Editing a minibinder against acetyl-CoA carboxylase carboxyl transferase subunit beta

The target was an Actinomycetes protein annotated as acetyl-CoA carboxylase carboxyl transferase subunit beta, possibly a single domain of it. Its site consisted mostly of loops, with small stretches of strand and helix.

Target sequence: MSTTRIRAAGGVLLDGRRRLLVIERAREPWAGTWSIPGGKCDHDETSDATCRREVAEETGLAVTILRRLGTVEDRIDDGSVVYEIDDYLCDVVGGSLRAADDAAQARWVTRAELEQLPLVPGLLTALTRWGVLPD

Starting minibinder, 89 residues: SSPMSAEDRAALEELDSEFQLNLRMILKAARRGEYDEAYVARVVNASVKSFKRRVARRLGPEGIAAAEEEIPGDLAKFEAALAAVLAQQ

Co-folded model of the target and the binder:
């Protein structure tokens, strides 16, 4: 039957000590796993605007887009729903870190901490490919 | 222990259903090669902890006790399905 494709965006945020911002998902699917902040694009919203909005909503941080890193796909159920996720490298320009309702926790993590977290599938591979792993 | 109210039992069933969906998603990721066997265990453990946290928040410690009675059956079904997936790889 038909496949539903949903546009989404995410943000890679690295701080001055090259730690990566990750959030613990509070809702299904993947509740209890960690990912970069992000979410679904609103109707007619561009993916870079989505990235800025979702980072602010989930973490309290205001960002600017430095560059687009690429697109990953997340296949849900039997492949009937596919998320197309545009990911961006971001620079923090304001705000104070806090977890929002859509995230159970938000943390700046080192490479070692990241590798010990239960991550959503494909995240570590994507960050490695884009050269944006934390230290 | 006292029987849970019908309302509390329905809430637990809703949370358990969400937990089982998450397990099914983990199995599908493993089938597609997106998680290796060692990493699956880590993600399942996180999913169990998340389920218990959500139960505690909504139903308190009596809810946790009831959830702990459900988890072995949920995991047994998942583990059987996972073993089949891994045998094919």
């Amino acid at each position: 039957m038909s496949t539903t494709r949903i546009r989404a965006a995410g943000g890679v945020l690295l701080d001055g000590r090259r730690r990566l911002l990750v959030i613990e998902r509070a809702r299904e699917p993947w509740a209890g796993t960690w990912s970069i902040p992000g979410g679904k694009c609103d109707h007619d919203e561009t993916s870079d605007a989505t990235c800025r909005r979702e980072v602010a909503e989930e973490t309290g941080l205001a960002v600017t887009i430095l560059r687009r890193l690429g697109t990953v796909e997340d296949r849900i159920d039997d492949g009937s729903v596919v998320y197309e996720i545009d990911d961006y490298l971001c620079d923090v320009v304001g705000g104070s870190l806090r977890a929002a309702d859509d995230a159970a926790q938000a943390r700046w993590v080192t490479r070692a901490e990241l590798e010990q977290l239960p991550l959503v599938p494909g995240l570590l591979t994507a960050l490695t490919r884009w050269g944006v792993l934390p230290d | 222990s006292s029987p849970m109210s019908a309302e509390d039992r329905a809430a637990l069933e809703e949370l358990d259903s969400e937990f089982q969906l998450n397990l099914r998603m983990i199995l599908k990721a493993a089938r597609r090669g997106e998680y290796d066997e060692a990493y699956v265990a880590r993600v399942v453990n996180a999913s169990v902890k998340s389920f218990k946290r959500r139960v505690a928040r909504r139903l308190g410690p009596e809810g946790i006790a009831a959830a702990e009675e459900e988890i072995p059956g949920d995991l047994a079904k998942f583990e059987a399905a996972l073993a089949a997936v891994l045998a094919q790889q």

The binder's first helix initially lay against target Pro29, Trp30, Ile76 and Asp77, while its second helix met target Glu115, Pro118 and Leu119. All structures and outcomes here were predicted by computation, and none came from an assay.

1. The first mutant combined p.Arg24Gln in the first helix with p.Tyr35Phe in the following loop, and was predicted to bind worse than the start. Binder Arg24 had formed a salt bridge with target Asp77, while binder Tyr35 had no stable contact. The mutant could not be placed reliably, and the effects of the lost charge and lost hydroxyl could not be separated.

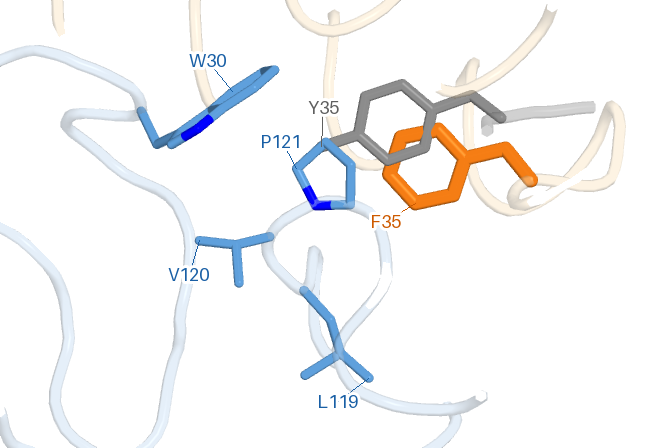
Binder p.Tyr35Phe, with the old side chain gray, the new one orange, and target Trp30, Leu119, Val120 and Pro121 blue. Each close-up shows one of several predicted models, with close polar atoms joined by dashes; the description keeps to bonds found in a majority of the models.

2. With p.Tyr39His in the second helix, predicted affinity was far higher, and this mutant became the running best. Histidine, like tyrosine, rested against target Leu119 and hydrogen-bonded to its backbone. Binder Glu34 gained contact with target Pro121, while binder Asn22 and Lys28 stopped packing against target Trp30 and Asp77, respectively. The smaller ring may have let the binder settle differently while preserving the hydrogen bond.

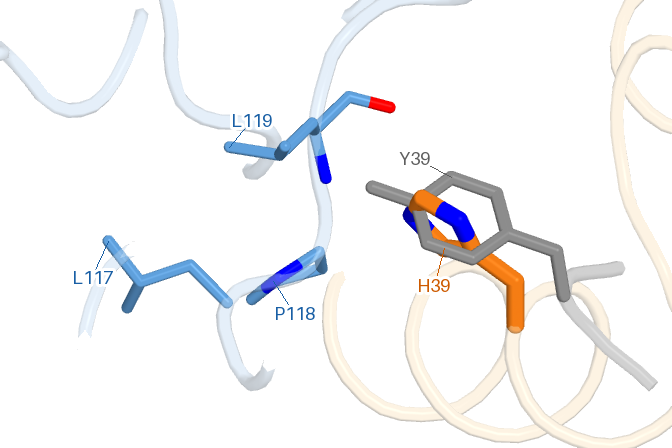
Binder p.Tyr39His beside target Leu117, Pro118 and Leu119.

3. The edit p.Arg42Lys, a turn further along, left predicted affinity about level and was not kept. Arginine had bonded to the backbone of target Glu115 and Gln116 and lain against Gln116 and Pro118. Lysine retained the Glu115 bond and Pro118 contact, suggesting that another long, positive side chain could do much the same job.

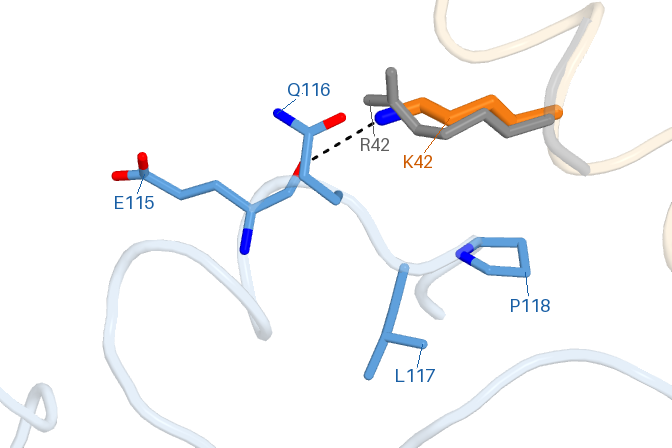
Binder p.Arg42Lys with target Glu115 through Pro118.

4. Later in the second helix, p.Arg54Phe was predicted to destabilize the complex and was dropped. A salt bridge to target Glu28 gave way to nonpolar contact with target Ala31. Binder Glu18 and Glu34 also lost their packing against target Glu28 and Pro121. In this setting, the ring apparently did not repay those losses.

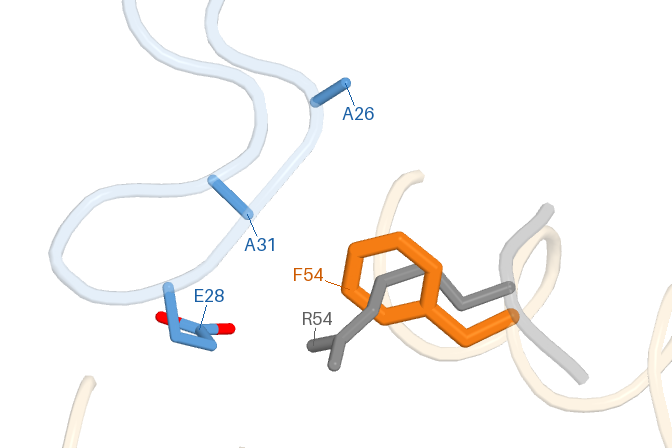
Binder p.Arg54Phe near target Ala26, Glu28 and Ala31.

5. A mutant carrying p.Glu34Phe in the loop and p.His39Phe was far less likely to bind, by the model. Binder Glu34 had touched target Pro121, and binder His39 had bonded to the backbone of target Leu119. No dependable arrangement emerged afterwards. Phenylalanine's side chain cannot make that hydrogen bond, a plausible cost, though either edit could have been responsible.

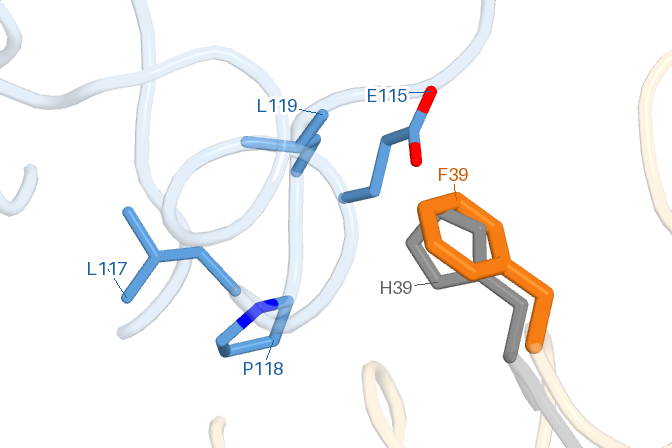
Binder p.His39Phe among target Glu115, Leu117, Pro118 and Leu119.

6. In the first helix, p.Met25Ser was inferior by the score to the running best. Methionine had spanned target Pro29, Trp30 and Ile76, whereas serine reached only Trp30. Binder Tyr35 gained contact with target Val120, and binder Glu18 left target Glu28. A short, polar side chain probably covered this hydrophobic patch too poorly.

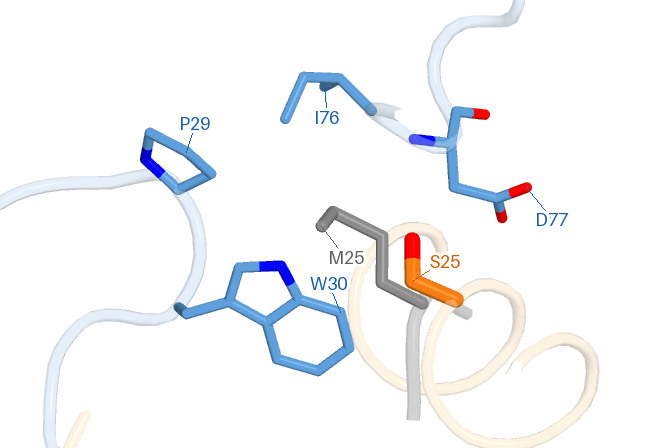
Binder p.Met25Ser facing target Pro29, Trp30, Ile76 and Asp77.

7. Pairing p.Glu18Tyr in the first helix with p.Arg42Gln gave far lower predicted affinity. Binder Glu18 had leaned on target Glu28, and binder Arg42 had engaged target Glu115, Gln116 and Pro118. With no trustworthy placement for the mutant, added bulk at one position could not be distinguished from lost reach and charge at the other.

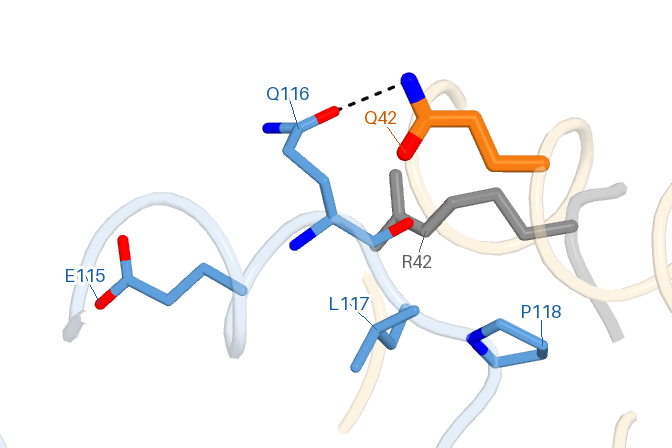
Binder p.Arg42Gln alongside target Glu115 through Pro118.

8. The p.Arg54Lys mutant was predicted to bind better and became the running best, retaining His39. Lysine preserved the salt bridge to target Glu28. Binder Tyr35 picked up target Val120, while binder Glu18 lost its contact with Glu28 and binder Arg53 its salt bridge to target Glu24. These mixed changes did not clearly explain the gain.

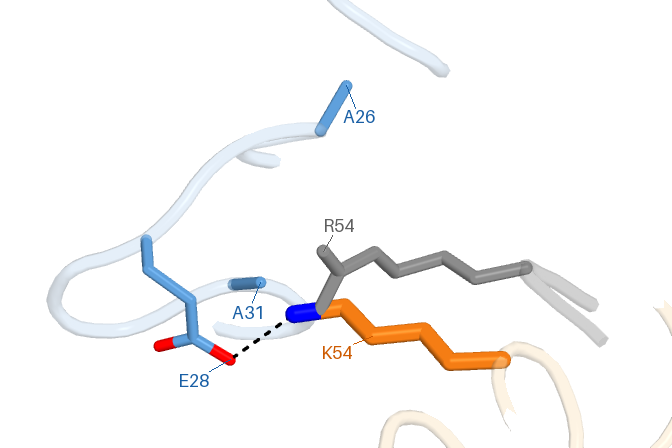
Binder p.Arg54Lys with target Ala26, Glu28 and Ala31.

9. With p.Arg42Tyr alone, the binder was predicted to bind far worse. The mutant had no reliable bound structure, so the explanation remained an inference: a rigid, neutral ring probably could not reproduce arginine's reach past target Pro118 to the backbone of Glu115 and Gln116. That fitted the earlier tolerance of flexible, charged lysine.

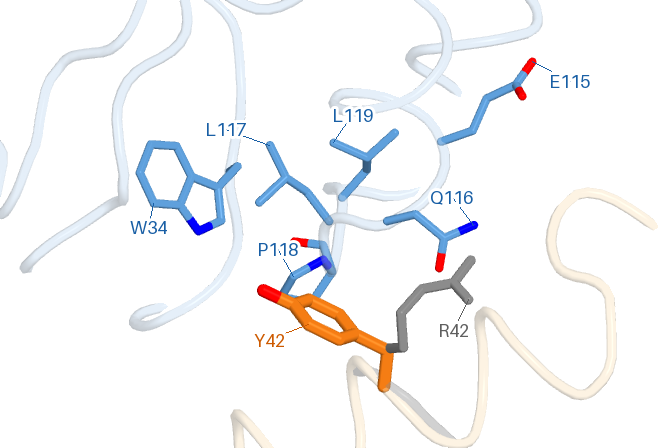
Binder p.Arg42Tyr laid onto the earlier design's pose, with target Trp34 and Glu115 through Leu119.

10. Together, p.Asn22Ala in the first helix and p.His39Gln were predicted to stabilize the complex, and both entered the running best. Alanine gave up a hydrogen bond to target Glu28. Glutamine kept the bonds that histidine by then made to the backbone of target Leu117 and Leu119, along with the Leu119 packing. Binder Arg42 traded its bond to the backbone of target Glu115 for one to the Gln116 side chain, and binder Glu18 and Val43 gained contact with target Glu28 and Thr33. Neither edit could be credited alone.

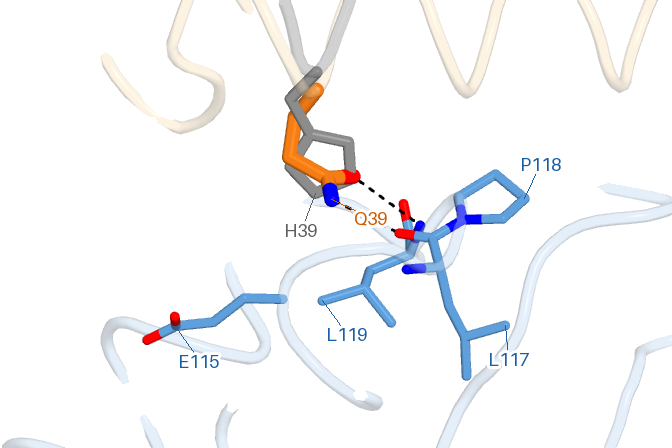
Binder p.His39Gln beside target Glu115, Leu117, Pro118 and Leu119.

11. The combination of p.Ala29Val in the first helix and p.Arg42Ile was far inferior by the score. Valine added target Trp30 to alanine's contact with Pro121. Isoleucine lay against target Gln116, Leu117 and Pro118 but lacked arginine's hydrogen bonds, and binder Glu18, Glu34 and Val43 each lost packing. Missing polar bonds, crowding at position 29, or both may have been responsible.

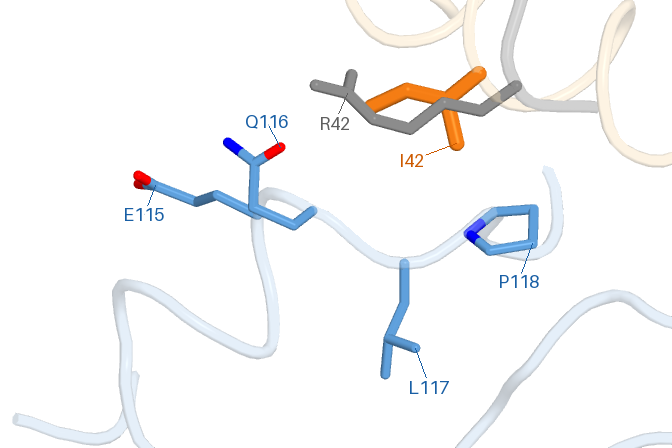
Binder p.Arg42Ile near target Glu115 through Pro118.

12. Predicted affinity was lower for p.Glu18Asn with p.Ile64Val. Binder Glu18 had packed against target Glu28 despite their like charges, and asparagine lost that contact. Position 64, in the third helix, had no lasting target contact either way. A new backbone bond joined binder Glu34 to target Gly122. The lost packing may have outweighed any relief of repulsion, although the edits were not separated.

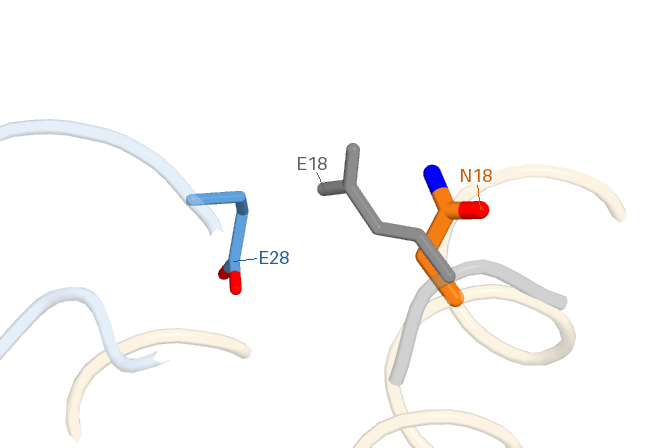
Binder p.Glu18Asn opposite target Glu28.

13. The first-helix edit p.Leu21Met made little difference to predicted binding and was not adopted. Leucine had only grazed target Asp77, and methionine found no consistent partner, as suited a peripheral position. The backbone bond between binder Glu34 and target Gly122 appeared again without evident benefit.

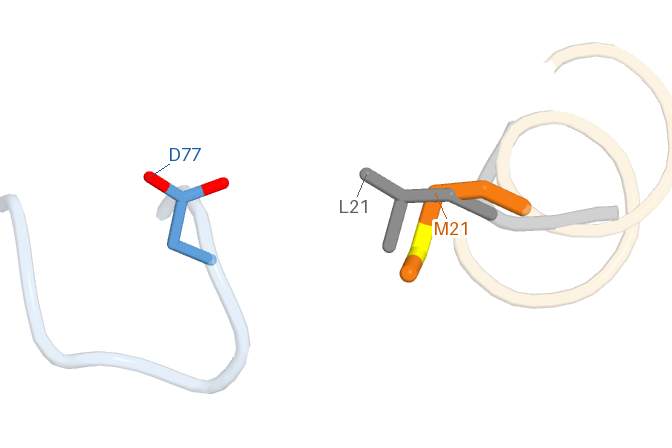
Binder p.Leu21Met near target Asp77.

14. In the loop, p.Glu34Gln was about equal by the score, so the running best stood. Glutamine kept the contact with target Pro121 and added a backbone-to-backbone bond with Gly122. The negative charge therefore seemed dispensable here.

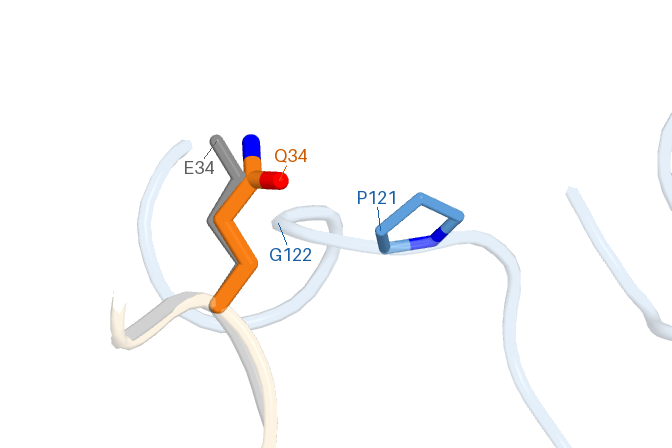
Binder p.Glu34Gln with target Pro121 and Gly122.

15. The neighboring edit p.Tyr35Asp was predicted to destabilize the complex greatly. By now, binder Tyr35 nestled against target Trp30, Val120 and Pro121 and bonded to the Leu119 backbone. Aspartate kept only Pro121 and bonded instead to the backbone of target Gly122. Other contacts rearranged, with binder Lys28 losing a salt bridge to target Asp78. New hydrogen bonds apparently could not replace an aromatic ring on this nonpolar surface.

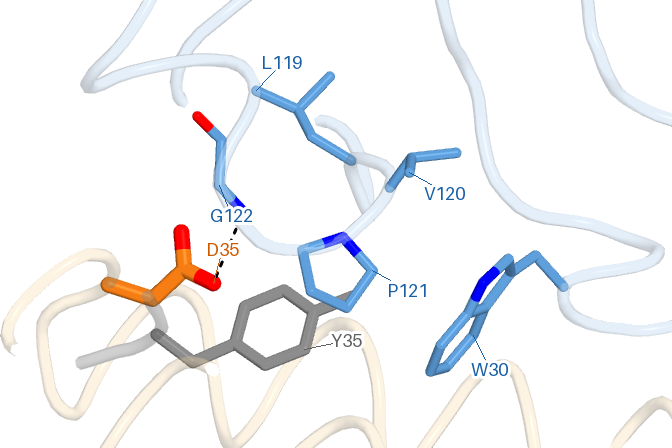
Binder p.Tyr35Asp among target Trp30 and Leu119 through Gly122.

16. A mutant joining p.Glu18Asn and p.Arg42Lys was less likely to bind, by the model. Asparagine again lost target Glu28, while lysine stayed against target Gln116 and Pro118 without arginine's hydrogen bonds. The earlier neutrality of lysine cast suspicion on position 18, but that result came from a different background.

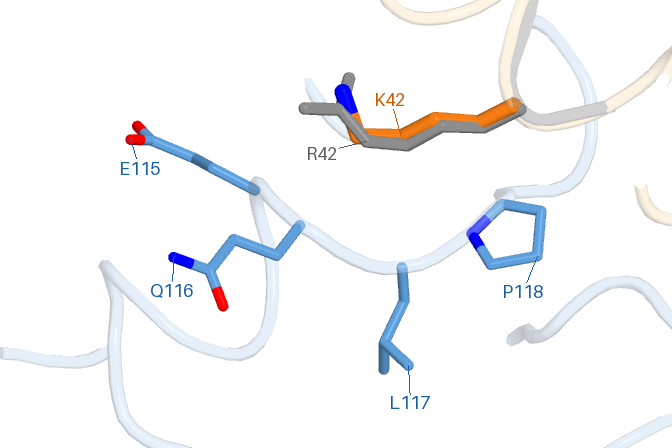
Binder p.Arg42Lys beside target Glu115 through Pro118.

17. When p.Glu18Asn accompanied p.Ala29Phe, predicted affinity was far lower. Phenylalanine reached target Trp30 as well as Pro121, but binder positions 18, 28 and 34 lost contacts with target Glu28, Asp78 and Pro121, respectively. The drop exceeded those of the other Asn18 mutants, suggesting, without proving, that bulk at position 29 disturbed the fit.

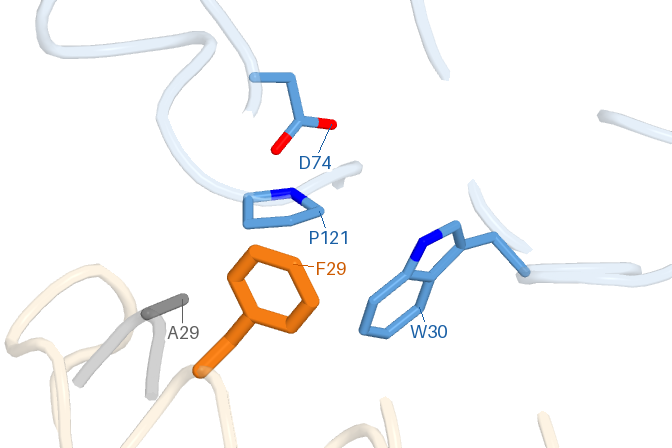
Binder p.Ala29Phe with target Trp30, Asp74 and Pro121.

18. Early in the first helix, p.Asp8Gln left predicted affinity essentially unchanged and was not retained. Neither side chain made a persistent target contact, consistent with a position away from the interface.

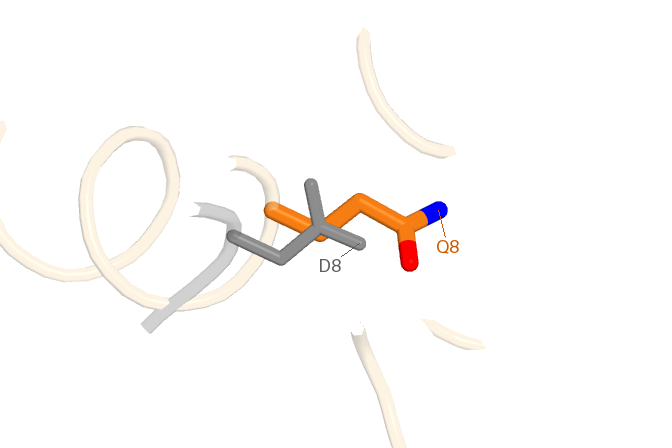
Binder p.Asp8Gln, with no target residue close enough to draw.

19. The p.Lys54Phe mutant was about as likely to bind as the running best, by the model, and did not replace it. Phenylalanine again exchanged the salt bridge with target Glu28 for contact with Ala31. Binder Glu18 left Glu28, and binder Lys28 switched from target Asp78 to Asp77. This time, binder Ala46 also met target Gly32, and binder Ser50 bonded to the backbone of target Ala31, perhaps supplying compensation that the fourth mutant lacked.

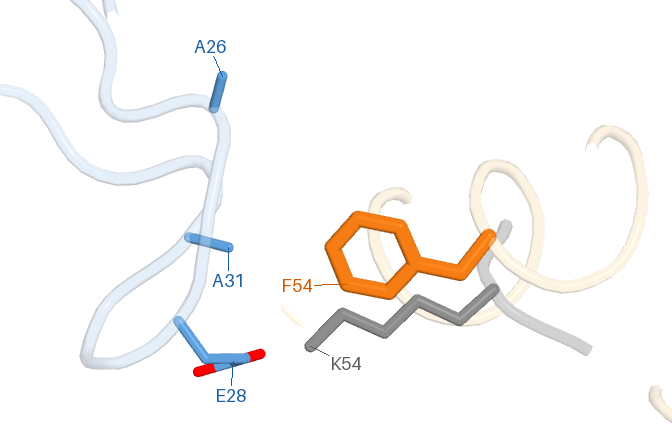
Binder p.Lys54Phe near target Ala26, Glu28 and Ala31.

The best design overall was the tenth mutant, which differed from the start by p.Asn22Ala, p.Tyr39Gln and p.Arg54Lys. It was predicted to bind far better than the start, and its interface was modelled with confidence.

Final sequence: SSPMSAEDRAALEELDSEFQLALRMILKAARRGEYDEAQVARVVNASVKSFKRKVARRLGPEGIAAAEEEIPGDLAKFEAALAAVLAQQ

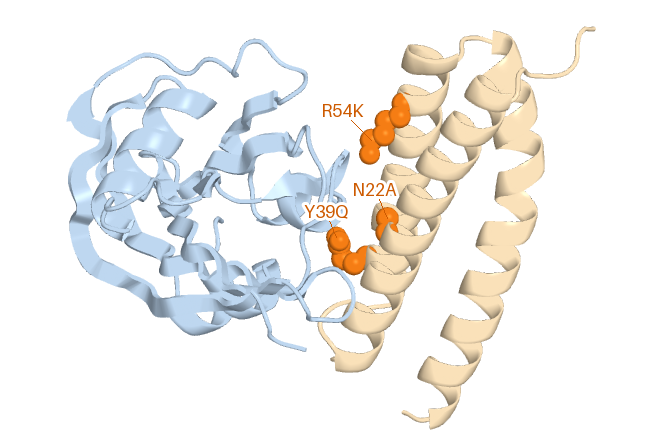
The final complex, with the target pale blue, the binder pale orange and side chains that differ from the start as orange spheres.

The predictions favored a binder that covered the target's nonpolar loop surfaces and hydrogen-bonded to the adjacent backbone. Coverage came from a long hydrophobic side chain at binder position 25, against target Trp30 and Ile76, and tyrosine at 35, against target Trp30, Val120 and Pro121. Binder Ile26, Val43 and Ala46 added packing but were never varied. Backbone bonding was best served by histidine or glutamine at 39, facing target Leu119, and a long, positive residue at 42, near target Gln116. At 54, lysine was preferred to arginine opposite target Glu28, although phenylalanine matched it in the final background.

The predictions disfavored short polar residues at binder positions 25 and 35, and tyrosine at 39 or 42. Less certainly, because the evidence came from paired edits, they argued against phenylalanine at 39, other neutral residues at 42, enlarging Ala29 or replacing Glu18, even though that glutamate sat beside a like charge on the target.